Reshaping a minibinder for a SKP1-like protein from Papaver

The surface this binder covers on its target, a SKP1-like protein from Papaver, is mostly helical, with leucine, phenylalanine and tryptophan side chains set among charged and polar ones. The binder, 63 residues long, meets it mainly through its second helix. Every structure here is a computed model, and every outcome is a prediction drawn from those models rather than a measurement.

The target sequence, possibly one domain of the full protein, is: MITLKSCDKKFFVIEETVALQSKTLKRMMAGNENDEHILVPLTTIKGNVLAEVLDYCTKHAEVETSEEDKKIWDAQFVNFELDDETNSRMLLDMFQAAKFLNIEGLMDLTREKASEWMPRKTPEAKEAILRRIENHRQLND

The starting binder is: MSEDERLIEELQRRIQFLADRLREFRRRGESGTAAYIHLALMKDIAEDDVERARERVERARRQ

Structure prediction before any mutation:
Amino acid sequence: MITLKSCDKKFFVIEETVALQSKTLKRMMAGNENDEHILVPLTTIKGNVLAEVLDYCTKHAEVETSEEDKKIWDAQFVNFELDDETNSRMLLDMFQAAKFLNIEGLMDLTREKASEWMPRKTPEAKEAILRRIENHRQLND
Amino acid sequence: MSEDERLIEELQRRIQFLADRLREFRRRGESGTAAYIHLALMKDIAEDDVERARERVERARRQ
Repeated sequence: MITLKSCDKKFFVIEETVALQSKTLKRMMAGNENDEHILVPLTTIKGNVLAEVLDYCTKHAEVETSEEDKKIWDAQFVNFELDDETNSRMLLDMFQAAKFLNIEGLMDLTREKASEWMPRKTPEAKEAILRRIENHRQLND
Repeated sequence: MSEDERLIEELQRRIQFLADRLREFRRRGESGTAAYIHLALMKDIAEDDVERARERVERARRQ
């Protein structure tokens, strides 16, 4: 069992099979093979984000769930609208957490979801974003 | 210079540009806006692309 502590001091106790979804936690466990109670402080990850990340890891640690069923679950896990700031913030925070914890499947899932966001913007919204970027370049040149 | 090394230089320039834009948004108190969140995500993805390209360069060097 491994205990994770979020930056807002929420505690999550997880099985080793769940923790092994993270290469970062895997390395920490290898360095502490004789410790039965490992506490890992995650100083940059809030508890609500960590809960979502661990839901992903728990699902992907299931032995009896097929890879096809995991893909269906993944699609539902990120099935939300990105023009909502709360959803966009969660996606960003999950990507950052997955990168820190080195959870490749979650990094790829969040990256793929993010790529869908730009095609769903209207041409006017895309142009507004690009204009802000271009104006910065011209002012700094 | 390899193709991956040229990609890394291009991505690093984009990362610096995005970092500067994000800092400006933060100074204006606009870090909660969708535009800020989008730019932040673009920067994080570009940084991951740099890491992946660096790994490819390292693998090629060891061969």

Each candidate makes one change to the reference, meaning the best design so far, and is compared with it. The starting binder is the first reference.

The first candidate carries Glu24Tyr, in the binder's first helix, where the glutamate has no lasting contact with the target. The change is predicted to be harmless, and the reference stays. Tyrosine finds no partner either. The binder resettles, with its His38 gaining hydrogen bonds to the target's Ser88 and Leu82 backbone while its Ala40 leaves the target's Leu92, to no net benefit.

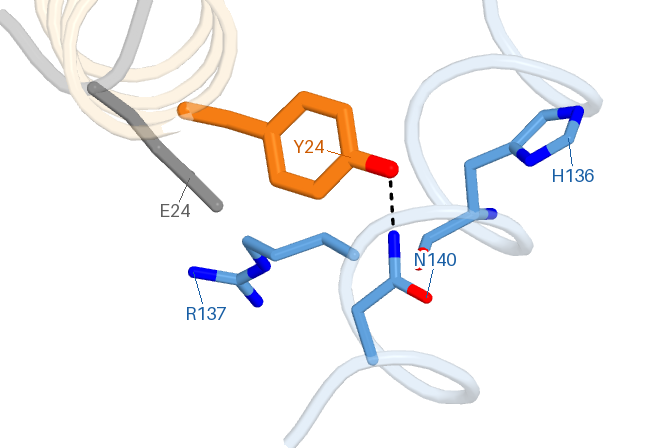
Glu24Tyr with the target's His136, Arg137 and Asn140; in the close-ups the old side chain is gray, the new one orange and the target's residues blue. Only one of the repeated predictions is pictured each time, with dashes for its possible hydrogen bonds; the text follows the consensus of the predictions, so the two can differ.

Asp44Phe, in the second helix, replaces an aspartate that rests against the target's Phe95 and hydrogen bonds to its Gln96. By the model, this candidate is about as likely to bind as the reference, and it is not kept. The ring touches the target's Leu92, Phe95 and Gln96, but the hydrogen bond goes, and the binder's Ala40 slips off Leu92. Gains and losses may simply cancel.

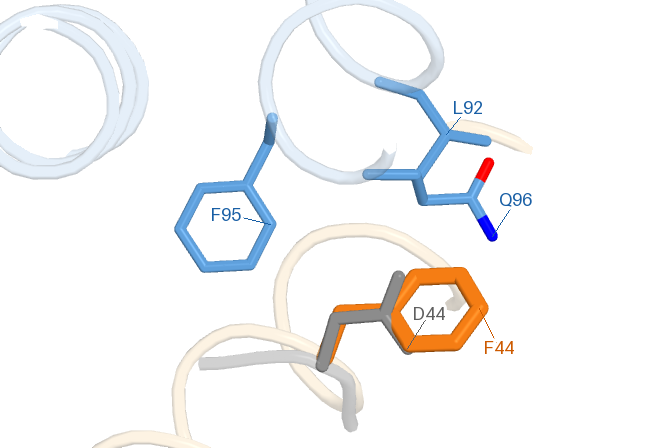
Asp44Phe with the target's Leu92, Phe95 and Gln96.

Glu47Asp shortens a second-helix side chain that has no regular partner on the target. The change is predicted to be harmless, leaving the reference as it is. The binder moves, but the aspartate stays out of contact too.

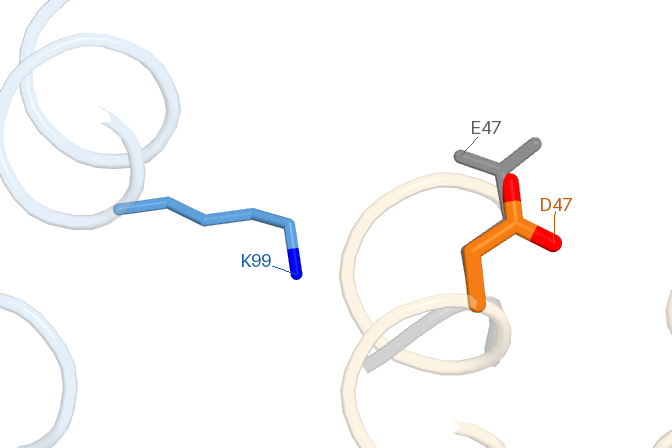
Glu47Asp with the target's Lys99.

Glu24Lys reverses the charge of the unengaged glutamate in the first helix. The predicted chance of binding hardly moves, so the reference holds. Lysine only grazes the target's Arg137, and the binder's Ala40 again loses Leu92. Position 24 seems too peripheral for its charge to matter much.

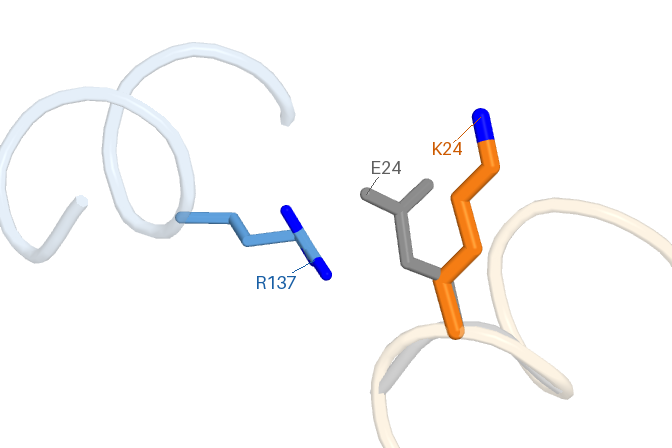
Glu24Lys with the target's Arg137, the old binder overlaid on the new pose.

Glu47Gln removes the charge from the other free glutamate tried so far, keeping its length. This is predicted to be harmless and is not carried forward. Although the binder's position alters, glutamine remains clear of the target, which probably explains why neither length nor charge counts here.

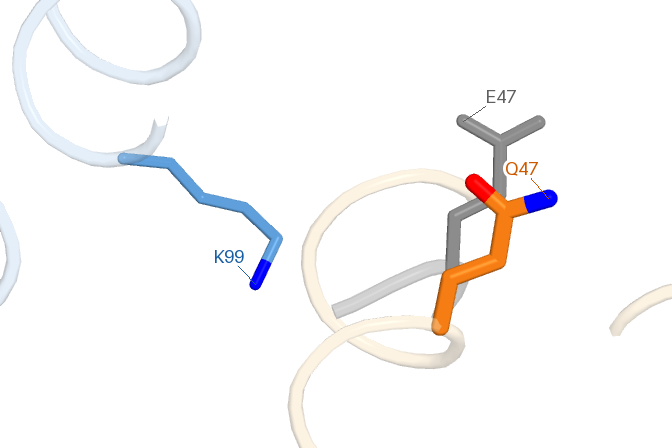
Glu47Gln with the target's Lys99.

Asp49Tyr replaces a second-helix aspartate that forms a salt bridge with the target's Arg111. The candidate is less likely to bind, by the model, and is dropped. It cannot be placed reliably on the target, so its contacts are unknown. A bulky, neutral ring is plausibly a poor substitute for an acid facing arginine.

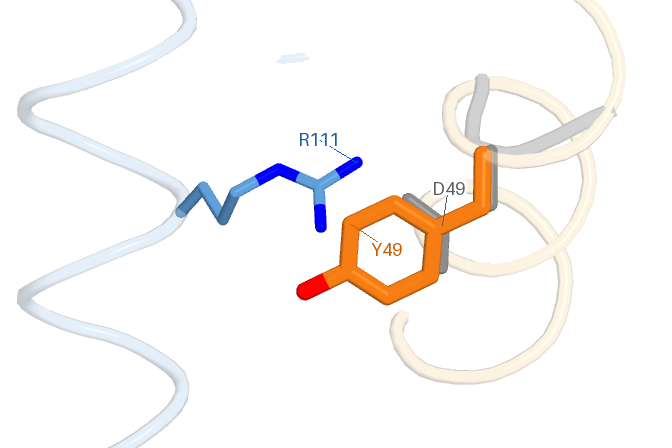
Asp49Tyr with the target's Arg111, the variant overlaid on the reference pose.

Ile37Glu puts an acid in the second helix where isoleucine lies against the target's Ser88, Arg89 and Leu92. The change is predicted to be harmful and is discarded. No dependable binding arrangement emerges. Arg89 might look like a partner for glutamate, but the target's Asp83, Asp84 and Glu85 are nearby and may repel it.

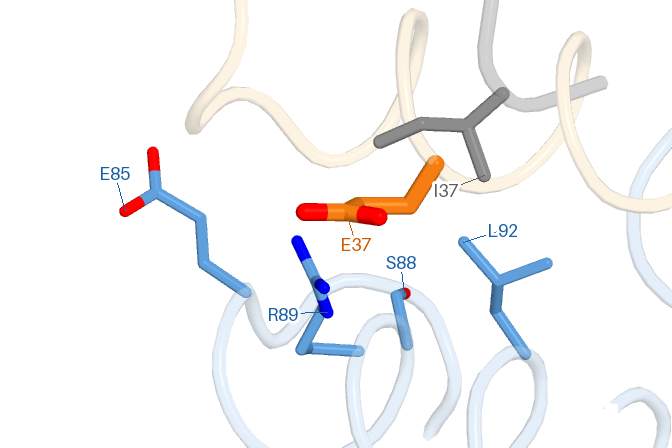
Ile37Glu with the target's Glu85, Ser88, Arg89 and Leu92.

Asp48His alters a second-helix aspartate that touches the target's Phe95 and makes a salt bridge with its Arg111. By the model, this candidate is more likely to bind, and it becomes the reference. Histidine sits against the target's Phe95, Lys99 and Met107, where a flat ring probably fits better than a small acid. The gain comes despite losing that salt bridge and, as the binder shifts, its links from Ser31 to the target's Arg89, Ala40 to Leu92, and Glu51 to Lys99.

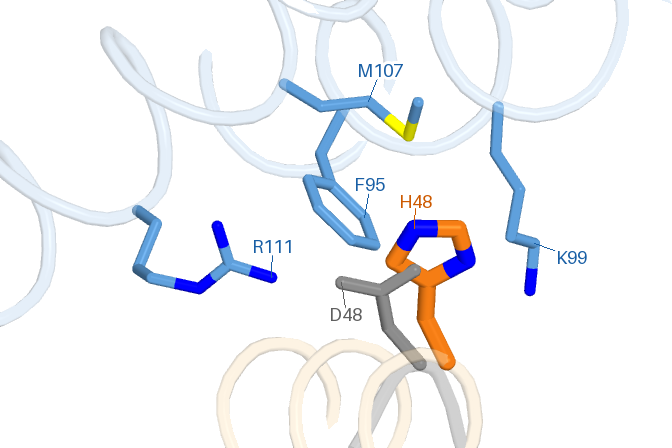
Asp48His with the target's Phe95, Lys99, Met107 and Arg111.

Leu41Gly strips away a second-helix side chain nestled among the target's Leu91, Leu92, Phe95 and Ala114. The change is predicted to be very harmful and is rejected. The model no longer settles on a complex. Glycine would leave this nonpolar pocket empty, and it also tends to destabilize helices.

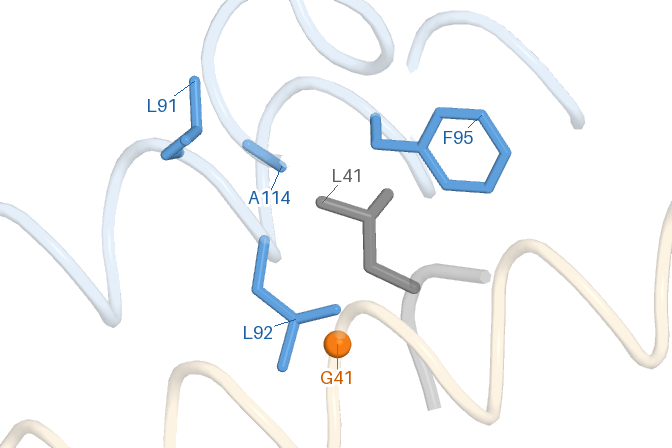
Leu41Gly with the target's Leu91, Leu92, Phe95 and Ala114.

His48Ile swaps out the histidine lying against the target's Phe95, Lys99 and Met107. Binding is less likely, by the model, so histidine stays. The variant's placement is uncertain, but the result suggests that this spot rewards a flat, partly polar ring and that removing the original acid is not enough.

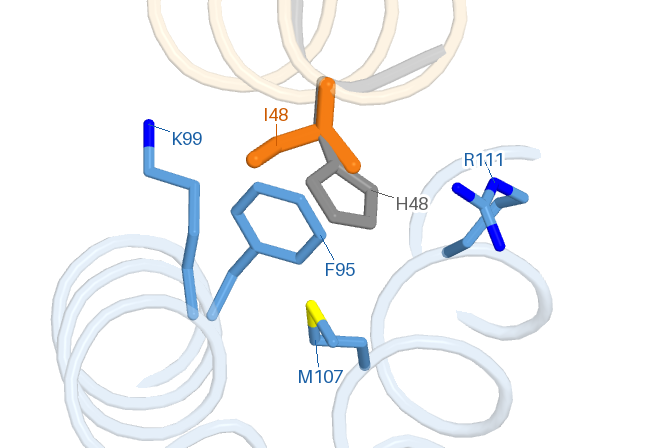
His48Ile with the target's Phe95, Lys99, Met107 and Arg111, the variant overlaid on the reference pose.

Ile45Leu rearranges the branching of a second-helix side chain that presses against the target's Phe95 and Arg111. Modest as it looks, the change is predicted to be very harmful, and it is not kept. There is no trustworthy model of the complex to inspect. Because the two residues are equal in size and similarly nonpolar, shape is the likely issue.

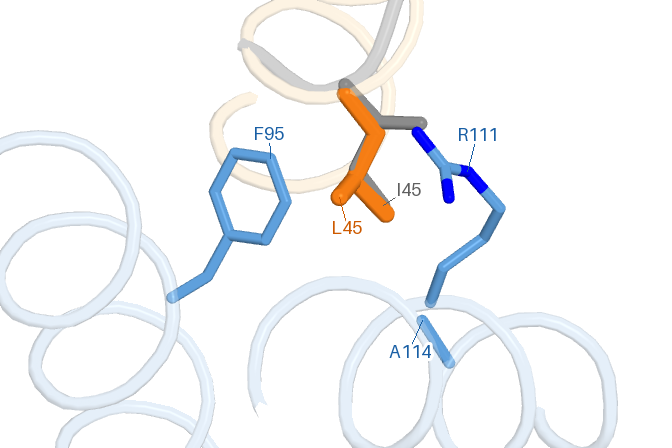
Ile45Leu with the target's Phe95, Arg111 and Ala114, the variant overlaid on the reference pose.

Ile45His brings a polar ring to the same spot beside the target's Phe95 and Arg111. This candidate is far less likely to bind, by the model, and isoleucine remains. Again the binder finds no convincing position. Together with the leucine result, this points to a close fit around isoleucine's particular shape.

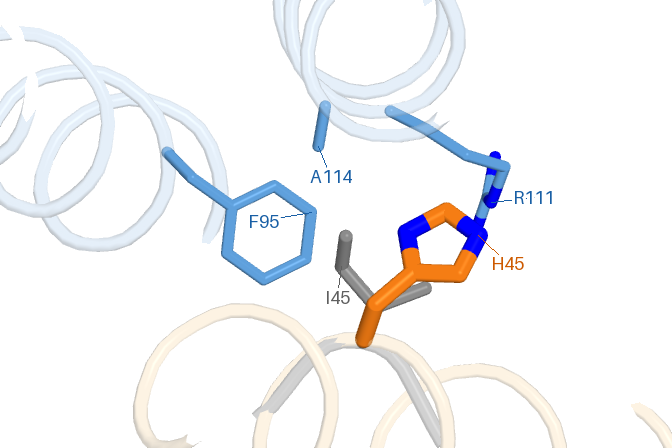
Ile45His with the target's Phe95, Arg111 and Ala114, the variant overlaid on the reference pose.

Ala34Phe enlarges a residue early in the second helix that lightly brushes the target's Leu82, Asp83, Asp84, Glu85 and Ser88. The change is predicted to be very harmful and is set aside. The complex is too uncertain to read, but a large ring probably has no room against this largely acidic stretch.

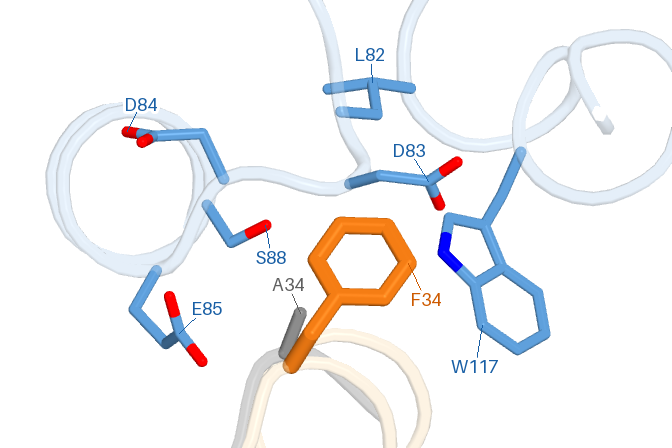
Ala34Phe with the target's Leu82, Asp83, Asp84, Glu85, Ser88 and Trp117, the variant overlaid on the reference pose.

Leu41Phe offers a larger side chain to the pocket where leucine meets the target's Leu91, Leu92, Phe95 and Ala114. By the model, the candidate is less likely to bind, and the reference stands. Phenylalanine keeps those contacts and also reaches the target's Thr110, so the contacts alone do not explain the loss. The pocket may need filling, as glycine suggested, yet be too snug for a ring.

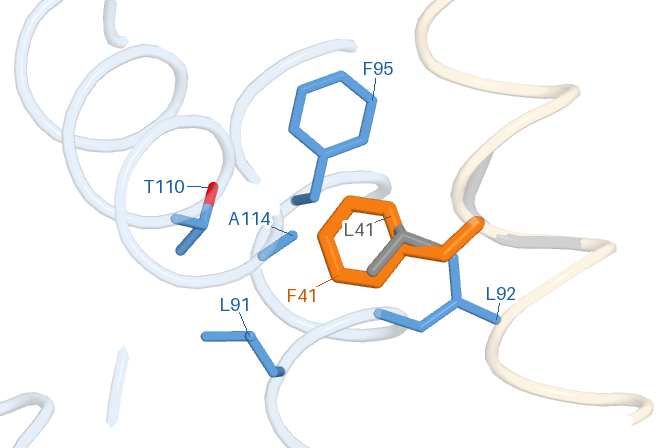
Leu41Phe with the target's Leu91, Leu92, Phe95, Thr110 and Ala114, the old binder overlaid on the new pose.

Asp44Val revisits the aspartate that touches the target's Phe95 and hydrogen bonds to its Gln96. The change is predicted to be helpful and joins His48 in a new reference. Valine contacts only Phe95, and the binder adjusts so that its Glu51 regains the salt bridge with the target's Lys99. A compact nonpolar group may suit Phe95 better than an acid or a large ring, though phenylalanine was tried before His48 was present.

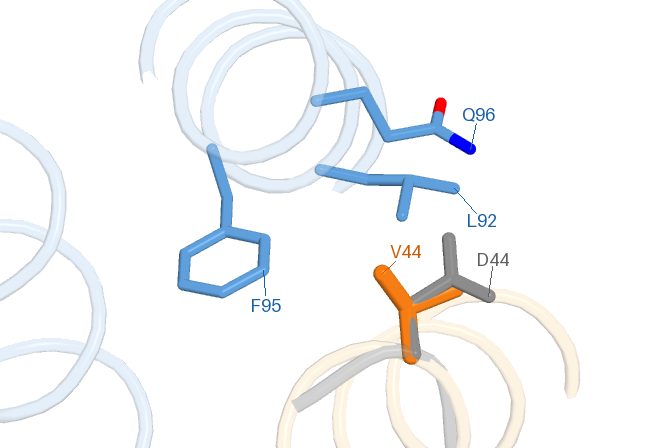
Asp44Val with the target's Leu92, Phe95 and Gln96, the old binder overlaid on the new pose.

Glu30Val falls in the binder loop ahead of the second helix, where the glutamate makes no consistent contact with the target. The candidate is less likely to bind, by the model, and is dropped. Valine does not engage the target either, so contacts offer no explanation. The loop itself may accommodate a branched, nonpolar residue poorly.

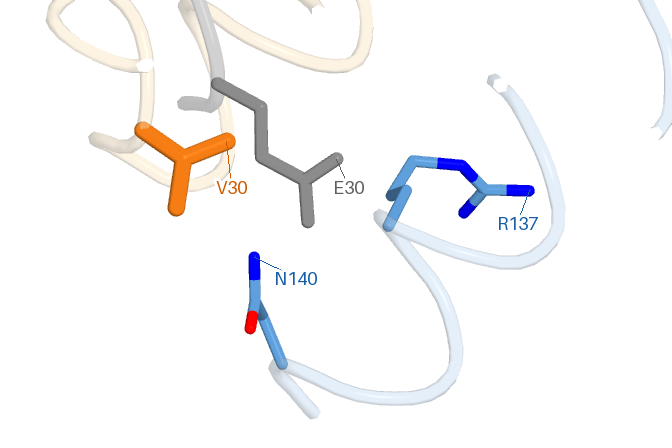
Glu30Val with the target's Arg137 and Asn140.

Ile37His replaces the isoleucine resting on the target's Ser88, Arg89 and Leu92. This candidate is far more likely to bind, by the model, and becomes the reference. Histidine lies against the target's Glu85, Ser88 and Arg89, hydrogen bonding to Ser88 and to the backbone of Glu85 and Arg89. The binder also shifts, returning its Ala40 to the target's Leu92. Unlike isoleucine or glutamate, histidine can donate hydrogen bonds from its side chain, which probably suits this polar edge.

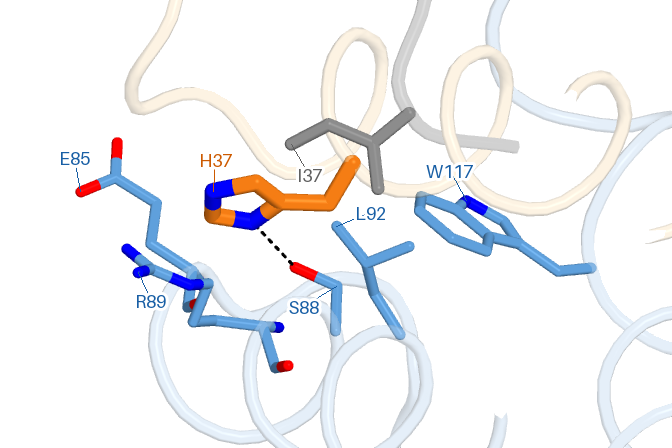
Ile37His with the target's Glu85, Ser88, Arg89, Leu92 and Trp117.

The best design overall combines Ile37His, Asp44Val and Asp48His. By the model, it is far more likely to bind than the starting binder, and its interface is predicted with confidence.

Its sequence is: MSEDERLIEELQRRIQFLADRLREFRRRGESGTAAYHHLALMKVIAEHDVERARERVERARRQ

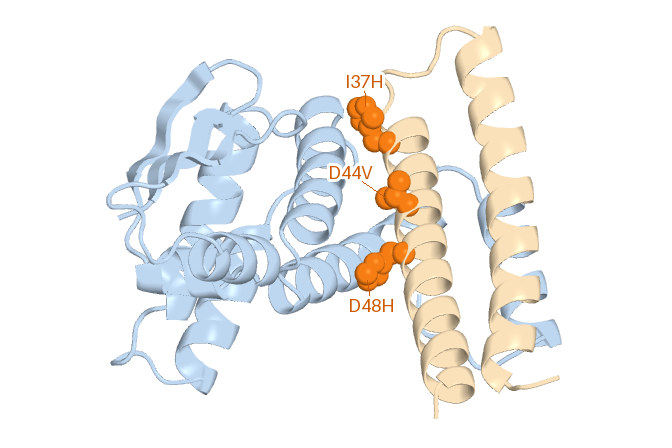
The whole final complex, with the target pale blue, the binder pale orange and the side chains that differ from the start as orange spheres.

For this target, the predictions favor a helix with a closely fitted nonpolar center. The binder's Leu41 fills the pocket formed by the target's Leu91, Leu92, Phe95 and Ala114, while its Ile45 and compact Val44 cover Phe95. Histidines suit both flanks: one at binder position 37 to hydrogen bond around the target's Ser88, and one at 48 to lie against Phe95, Lys99 and Met107. Binder position 34 appears to need a small residue beside the target's Asp83 and Trp117, and 49 an acid to pair with Arg111. The binder's Glu51 adds a salt bridge to Lys99, though it was never varied itself.

The predictions argue against emptying or overfilling the pocket at binder position 41, reshaping Ile45, adding bulk at 34, placing an acid at 37, or putting isoleucine at 48, tyrosine at 49 or valine in the loop at 30. Positions 24 and 47 tolerate the changes tried, but offer no predicted gain.